# Reading a nanobody interface on a Butyricimonas protein

The surface covered here belongs to an immunoglobulin domain-containing protein from Butyricimonas. It spans strands and loops, with oily leucines and phenylalanines lying beside positively charged side chains. The binder is a nanobody, whose three variable loops are called CDR1, CDR2 and CDR3.

Target sequence: MKKKILFVLVLFFMLAGFDGESRIVEHNGVNLQERFSVDYEAPEIVEKPKVRVSESGNLITMEVRFKGNPAPSVTWYHNLREIIDNAGDRYTIRVFADDYGTITTVLEIENPGLEDDGFYKIRLKNKAGETTATIRLAFGEEV

Starting nanobody: EVQLVESGGGLVQAGGSLRLSCVASGIDISEDMMAWYRQPPGNERDWVATIIEDETSYADSVKGRFTVSRDNAKNTLYLQMNSLEPEDTATYYCWDDLHEIWGQGTLVTVSS

Here is the predicted structure of the unmutated complex.
């Protein structure tokens, strides 16, 4: 059985839901805090998504780190079809936060194959806005 | 003023081919993530194909039979559909992911 992953191409595209322009929209400098310390922040991806393939090739991990207040909802898509964590035995979606308010989501793909080729979109959304990013996972064979 | 307009649908025999067009007006789609969806009668919209820049991806049910492409000079997205099967019968919709707009759809009917 031949491993099918010769390269992983990562294309990174971001869209902020408040603005129709195709650019990264950072949280503006407007102080949104009220006297009760409610500081609503639209989702913001804080570093380039990371894609890792295990040494054995049996696991692909896609990691996205972000901030937002309230904590954004996380939805993953494969080719614009929502990934259902509980319905598959090959996809696991995890979400966790550190002590500094940075949130990490991880999509794990077990035993990846040609059917996993495509576009992986993450949508991050809270009451203050939304952000998306898209990762192109391409499979090739070495000549 | 901003719209996507699909055309090229119709009645075709199984094994036949059709090319669908999606013409954009009021926006420039040349760098957008664009997709085709289809809605079979009485069912939900299903994803068919996606294109961004030169990268494409397809639903398993259409791989090898359908090809998405675009002509940026004409601001037009295409779906070439070959080896059509009755299960491909649906209204086909164009989607611009950046602007979050749908076209109005074009009906494709594949007879056996």
């Amino acid at each position: 059985m031949k491993k099918k992953i010769l390269f992983v191409l990562v294309l990174f595209f971001m869209l902020a839901g408040f603005d129709g322009e195709s650019r990264i929209v950072e949280h503006n400098g407007v102080n949104l805090q009220e006297r009760f310390s409610v500081d609503y922040e639209a989702p913001e991806i804080v570093e380039k998504p990371k894609v890792r393939v295990s040494e054995s090739g049996n696991l692909i991990t896609m990691e996205v780190r972000f901030k937002g207040n309230p904590a954004p909802s996380v939805t993953w898509y494969h080719n614009l079809r929502e990934i259902i964590d509980n319905a598959g035995d090959r996809y696991t979606i995890r979400v966790f936060a550190d002590d500094y308010g940075t949130i990490t989501t991880v999509l794990e793909i077990e035993n990846p194959g040609l059917e996993d080729d495509g576009f992986y979109k993450i949508r991050l959304k809270n009451k203050a806005g939304e952000t998306t990013a898209t990762i192109r996972l391409a499979f090739g064979e070495e000549v | 003023e901003v719209q996507l307009v699909e055309s090229g649908g119709g009645l075709v025999q199984a094994g036949g081919s059709l090319r669908l067009s999606c013409v954009a007006s009021g926006i420039d789609i040349s760098e957008d993530m664009m997709a085709w969806y289809r809605q079979p009668p009485g069912n939900e919209r299903d994803w068919v194909a996606t294109i961004i820049e030169d990268e494409t991806s397809y639903a398993d049910s259409v791989k090898g039979r359908f090809t998405v492409s675009r002509d940026n000079a004409k601001n037009t997205l295409y779906l070439q559909m070959n080896s059509l099967e009755p299960e491909d019968t649906a209204t086909y919709y164009c989607w611009d992911d950046l602007h979050e707009i749908w076209g109005q759809g074009t009906l494709v009917t594949v007879s056996s």

Numbering runs sequentially along each chain and follows no antibody scheme. All structures and outcomes are computer predictions, untested by experiment. Each step makes swaps in the nanobody and is compared with the parent, the best design up to that point.

## Step 1

What does S57→V do in CDR2?

The predicted interaction is essentially unchanged, so the parent stays. S57 lies against target F119. Valine could suit that aromatic neighbor, but the variant's placement is too uncertain to show whether it does.

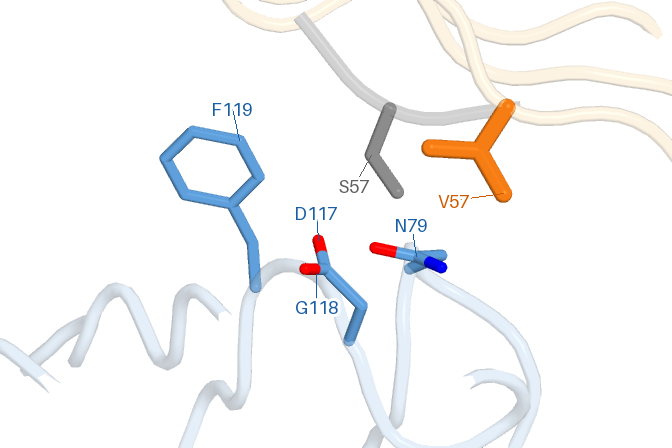
S57→V near target N79, G118 and F119, with the old side chain gray, the new one orange and target residues blue. These views use one predicted model apiece and draw its polar contacts as dashes; the description keeps to bonds found in a majority of the models.

## Step 2

How does E53→I + S57→A + D97→L fare?

It is expected to be a weaker binder. Binder E53 has no consistent partner, S57 touches target F119, and D97 in CDR3 forms a salt bridge with target K121. Leucine cannot keep that charge pair, a plausible cost, although the variant has no reliable pose to confirm it.

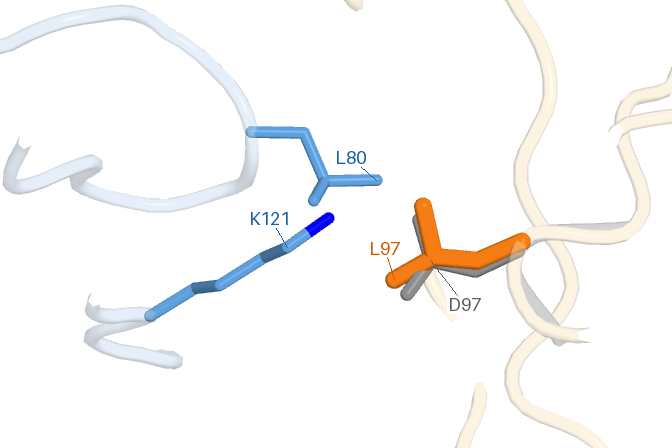
D97→L overlaid on the parent's pose, near target L80 and K121.

## Step 3

What follows from E55→G in CDR2?

The modelled interaction gets weaker. E55 rests against target L9 and F119 and pairs its charge with target R136. Glycine removes the whole side chain and loosens the backbone. With the new pose unresolved, lost packing, lost charge and added flexibility cannot be told apart.

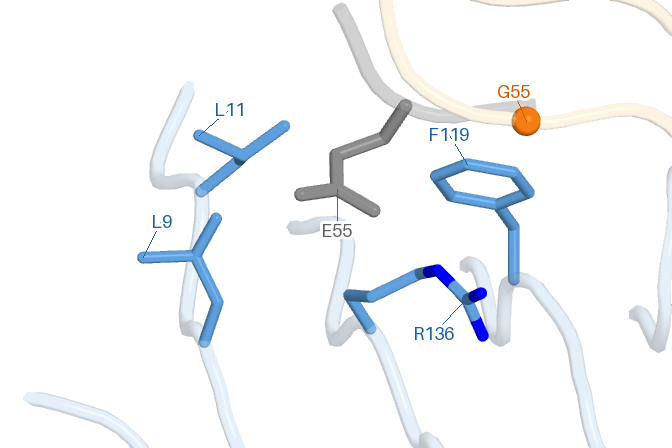
E55→G beside target L9, L11, F119 and R136.

## Step 4

What is the effect of I52→A + Y58→V + D97→F?

This set is computed to be unfavorable. Binder I52 contacts target F13 and F119, which alanine would struggle to reach, and phenylalanine cannot replace D97's bridge to target K121. Y58 has no regular contact. Either of the first two changes could matter, but no dependable pose emerges.

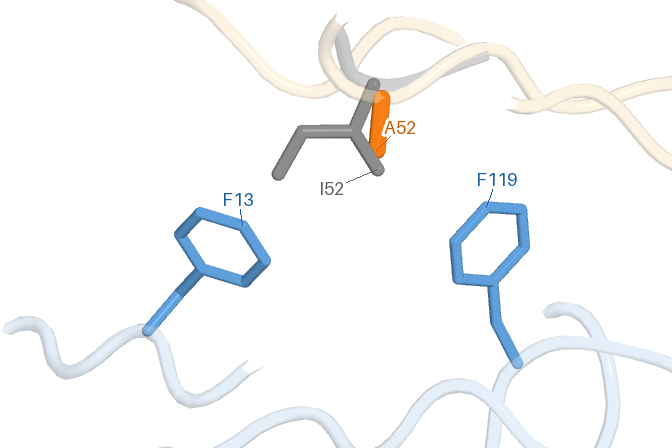
I52→A overlaid on the parent's pose, near target F13 and F119.

## Step 5

What happens with E55→Q + S57→V?

The pair brings a predicted gain and becomes the parent. Q55 keeps glutamate's contacts with target L9 and F119 without the salt bridge to R136. V57 touches target G118, F119 and R136, where serine touched only F119. Elsewhere, binder E100 gains a bridge to target R123, while T56 loses its backbone hydrogen bond to R136.

The charge at 55 thus appears dispensable. Valine alone made no difference in step 1, so the benefit may come from glutamine or from the combination.

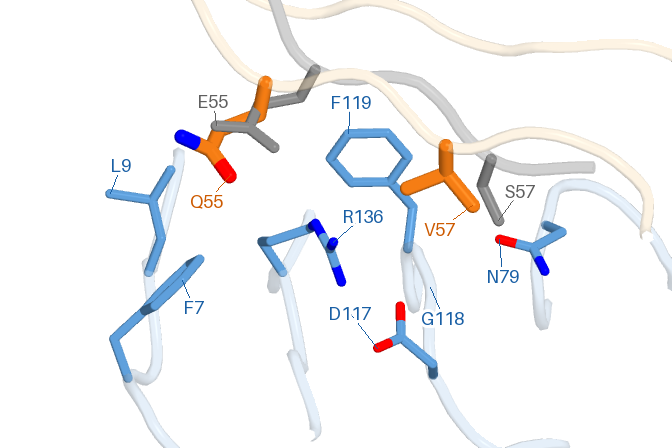
E55→Q + S57→V among target L9, G118, F119 and R136.

## Step 6

Where does Q55→W + T56→W lead?

It leads to a large predicted loss. Binder Q55 fits against target L9 and F119, while T56 only grazes F119 and R136. Adjacent tryptophans may be too bulky here, though the variant cannot be placed with confidence.

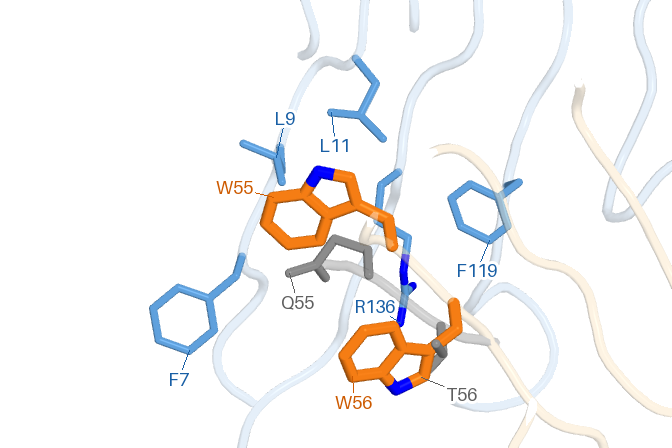
Q55→W + T56→W near target L9, L11, F119 and R136.

## Step 7

How does the interface respond to Q55→D + V57→E?

The modelled interaction gets much weaker, and the pose is uncertain. Acids might seem suited to target R136, but binder Q55 and V57 both lie against target F119. Burying charge beside that ring, and giving up valine's nonpolar surface, probably outweighs any attraction.

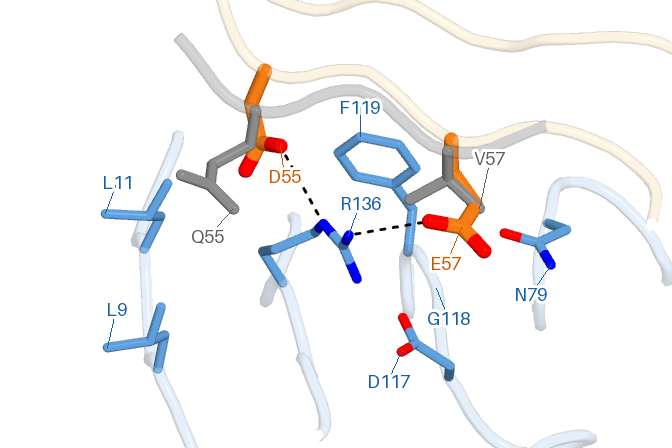
Q55→D + V57→E near target L9, G118, F119 and R136.

## Step 8

What comes of E31→G + I52→L + E53→Y?

The variant is expected to be a much stronger binder and takes over as parent. In CDR1, E31 only brushes target F13, and glycine makes no lasting contact. L52 keeps isoleucine's contacts with target L11 and F119, trading F13 for T134. Y53 settles against target L11, which glutamate hardly reached.

Binder Q55 also gains target R136 and D97 gains L80, while M33 loses T134. Shedding two acids near an oily loop and adding a ring plausibly helps, but no single swap can be credited.

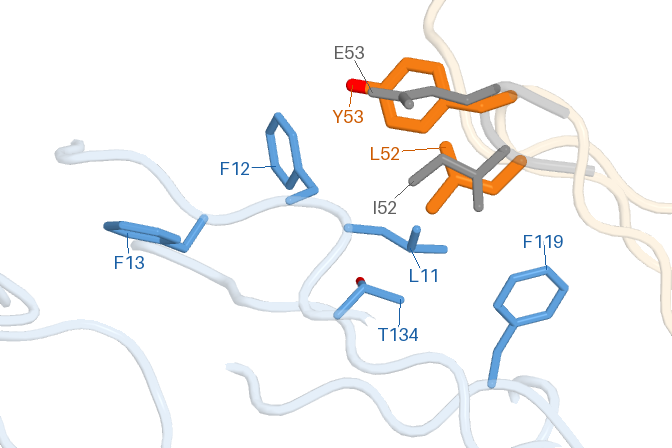
I52→L + E53→Y beside target L11, F13, F119 and T134.

## Step 9

What does Q55→F + V57→S change?

It is computed to be strongly unfavorable. In this parent, Q55 touches target F7, L9, L11 and F119 and hydrogen-bonds to R136. Phenylalanine keeps L9, F119 and R136 but loses F7, L11 and the bond. S57 retains target F119 and bonds to N79, yet gives up G118 and R136.

Binder M33 gains target T134, and L52 and Y53 gain F13, apparently without making up the difference.

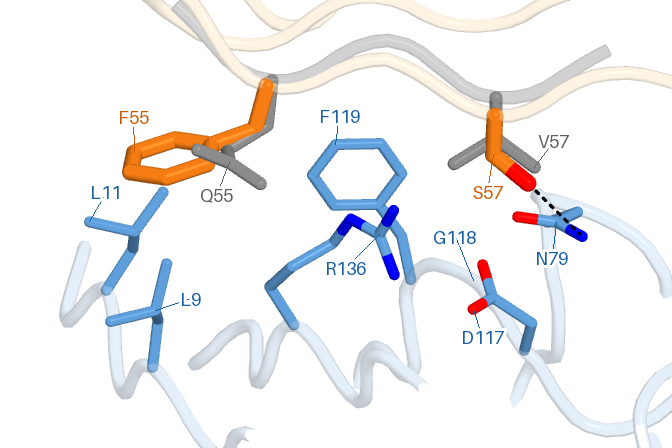
Q55→F + V57→S near target L9, N79, F119 and R136.

## Step 10

How does Y53→L + L98→N + E100→D compare?

A large loss is predicted, with no trustworthy pose. Binder Y53 leans on target L11, L98 has no fixed partner, and E100 bridges to target R123. Leucine offers less surface than tyrosine, and the shorter aspartate may not reach the arginine.

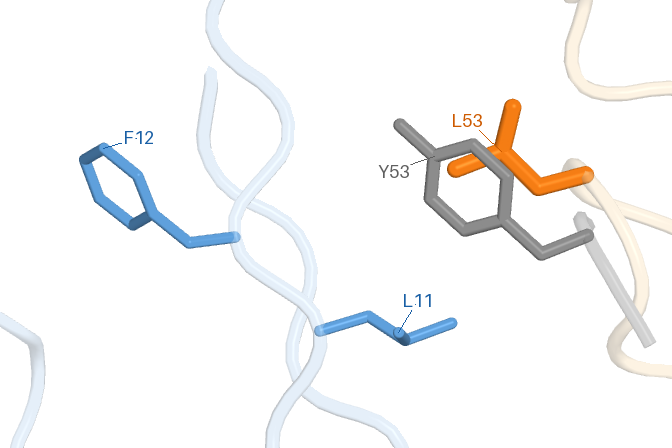
Y53→L beside target L11 and F12.

## Step 11

What results from Y53→H + W95→L + L98→R?

The modelled interaction gets far weaker. H53 fails to hold tyrosine's contact with target L11, and binder Q55 loses target R136. In CDR3, position 95 only skims target L80 with either side chain, and 98 finds no regular partner before or after. The smaller, more polar ring at 53 is one suspect, though the CDR3 swaps may also unsettle the nanobody.

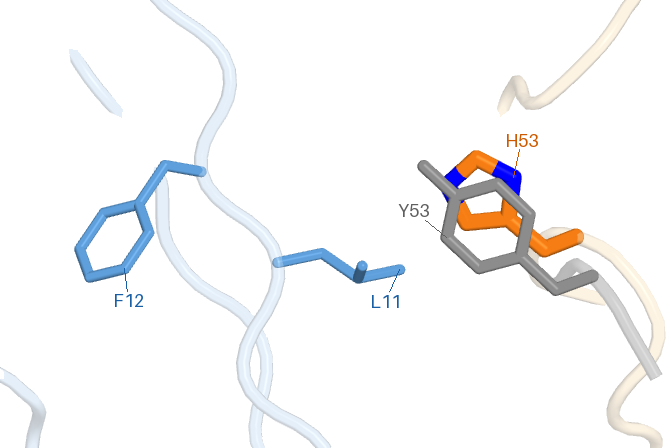
Y53→H beside target L11 and F12.

## Step 12

And what of Y53→W + V57→A + L98→F?

This is expected to be a weaker binder. W53 leaves target L11 and only grazes F13, while A57 keeps target F119 but loses G118 and R136. Binder Q55 also loses target F7.

There are new contacts: F98 reaches target L15, M33 meets T134, and T56 regains its backbone bond to R136. They seem not to offset the poorer fit in CDR2.

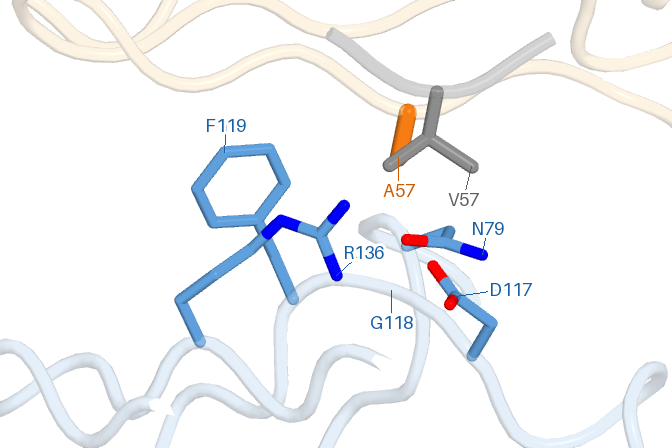
V57→A near target G118, F119 and R136.

## Step 13

What is the outcome of T50→R + I51→Y + D97→S?

The swaps are computed to be highly unfavorable, and the placement is unreliable. Binder T50 contacts target F119, which I51 only brushes. Arginine would bring a long, charged side chain to that nonpolar spot. Serine also removes the charge from D97, which touches target L80 and pairs with K121.

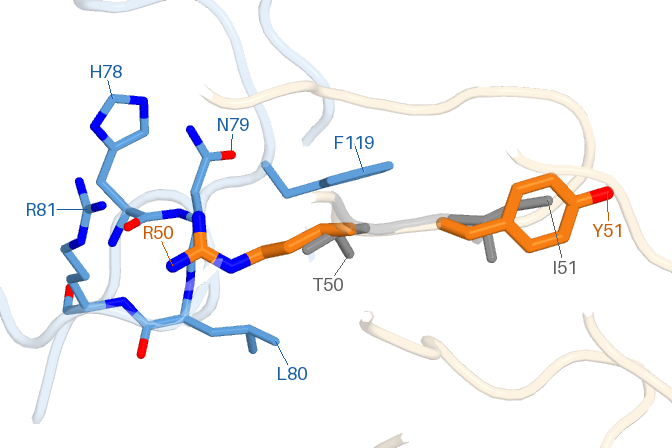
T50→R + I51→Y overlaid on the parent's pose, near target N79, L80, R81 and F119.

## Step 14

How does Y53→S + E100→V turn out?

It gives a large predicted loss. Serine lacks the ring that binder Y53 sets against target L11, and valine cannot form E100's salt bridge with target R123. Without a dependable pose, the share of each is unknown.

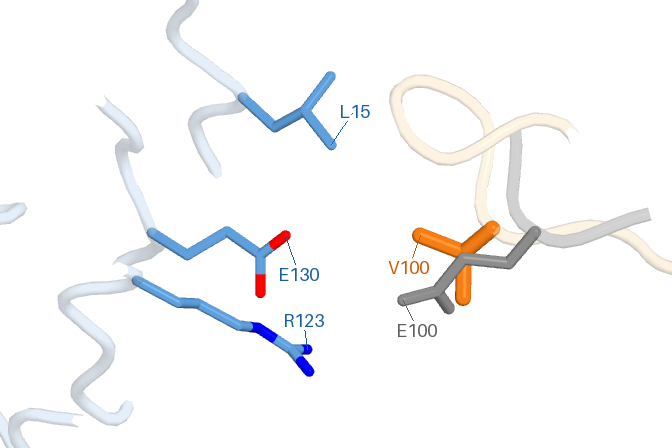
E100→V near target L15, R123 and E130.

## Step 15

What does T50→V + V57→L + D97→Q bring?

The variant is expected to be a much weaker binder, and its pose is unsettled. Valine resembles the threonine lying against target F119. Leucine may crowd V57's place among target G118, F119 and R136, and glutamine neutralizes the partner of target K121. None of these effects is isolated.

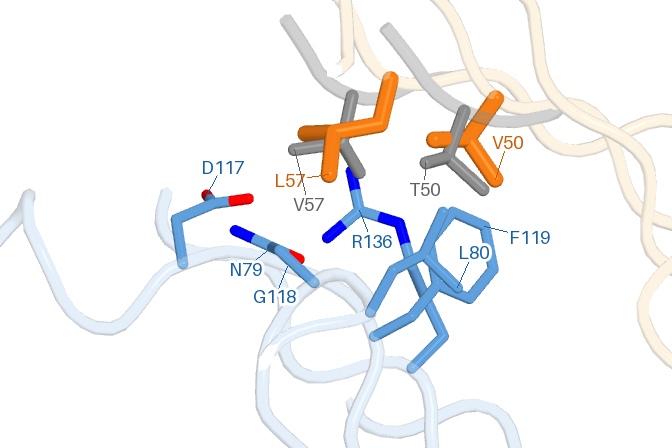
T50→V + V57→L near target L80, G118, F119 and R136.

## Step 16

What happens with T50→L in CDR2?

The modelled interaction gets stronger, and the swap is carried forward. Threonine touches only target F119, whereas leucine also reaches N79 and L80, probably filling the space between loop and strand. Being the only swap, it earns the credit.

The binder's framework joins in: D46 forms a salt bridge with target R81, and W47 hydrogen-bonds to the backbone of N79. Binder L52 gains target F13, while M33 loses L80, Q55 loses F7 and V57 loses R136.

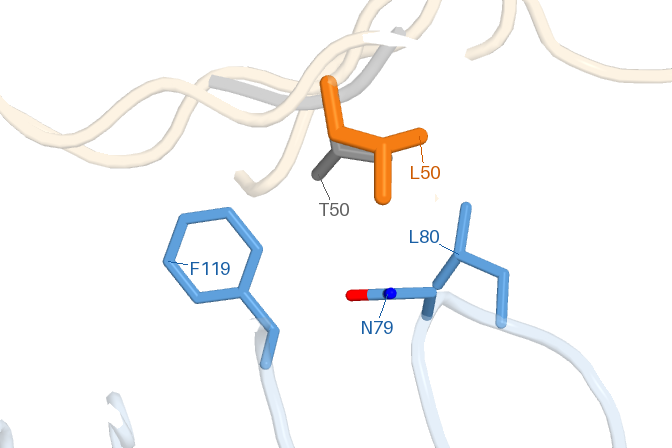
T50→L beside target N79, L80 and F119.

## Step 17

What follows from Y53→E + Q55→P + V57→S?

The result is a predicted loss. Binder Y53 now rests against target F13, whereas glutamate only brushes L11. P55 keeps target L9, F119 and R136 but cannot make glutamine's hydrogen bond, and S57 keeps F119 but loses G118. Binder M33 regains target L80, while W47 loses its bond to N79. Several modest losses may add up.

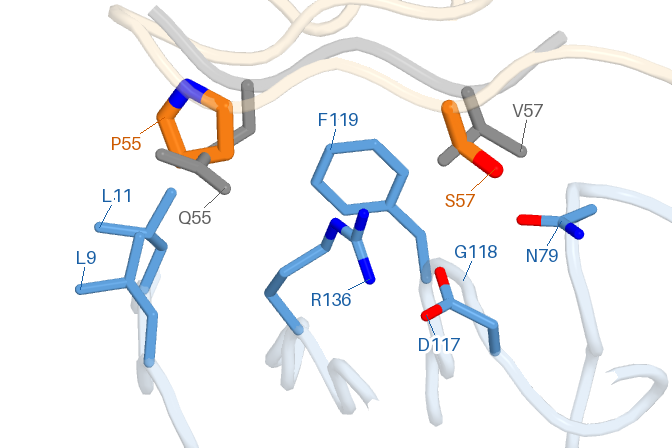
Q55→P + V57→S near target L9, G118, F119 and R136.

## Step 18

How does L50→F + Y53→L + V57→G fare?

It is computed to be very unfavorable, with no convincing pose. Phenylalanine may overfill L50's space among target N79, L80 and F119. Leucine removes the ring facing target F13, and glycine removes the side chain touching target G118 and F119.

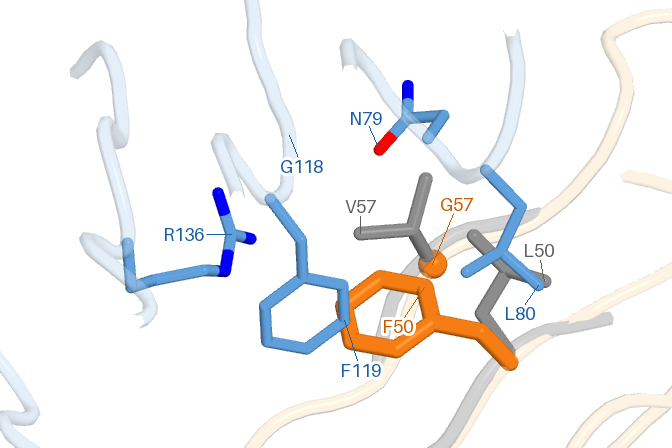
L50→F + V57→G overlaid on the parent's pose, near target N79, L80, G118 and F119.

## What the target asks of a binder

The best design comes from step 16 and carries E31→G + T50→L + I52→L + E53→Y + E55→Q + S57→V. It is expected to be a much stronger binder than the start, and its interface is modelled with confidence.

Final nanobody: EVQLVESGGGLVQAGGSLRLSCVASGIDISGDMMAWYRQPPGNERDWVALILYDQTVYADSVKGRFTVSRDNAKNTLYLQMNSLEPEDTATYYCWDDLHEIWGQGTLVTVSS

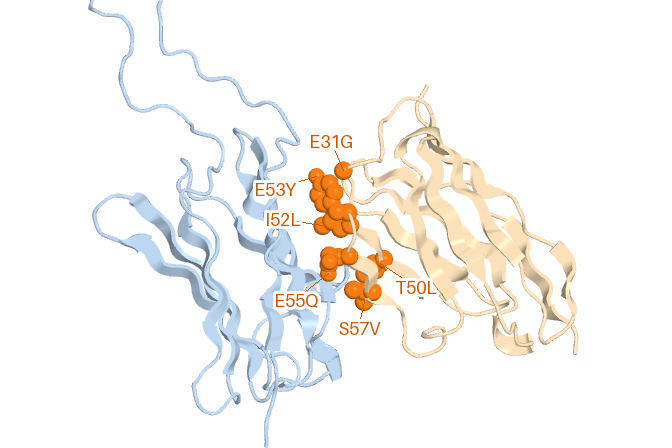
The final complex, with the target pale blue, the binder pale orange and side chains that differ from the start as orange spheres.

The predictions favor a close, mostly nonpolar fit around target F119, which binder M33, L50, L52, Q55 and V57 all touch. Leucine at 50 has the clearest support. The other preferences come from combined swaps: leucine at 52 and tyrosine at 53 for the target's L11 and F13 loop, glutamine at 55 to pack and hydrogen-bond with target R136, and compact valine at 57.

Around this center, binder Y37 meets target L80, W47 bonds to N79, and L98 touches L15. Acids appear useful where they pair, with binder D46 facing target R81 and D97 facing K121. Binder E100's bridge to target R123 appears in earlier parents but is not among the final contacts.

The predictions argue against glycine at 55 and, less directly, against acids at both 55 and 57 or bulky rings at 50, 55 and 56. Every variant that replaces Y53 or D97 also brings a predicted loss, though always alongside other swaps, so both are best kept.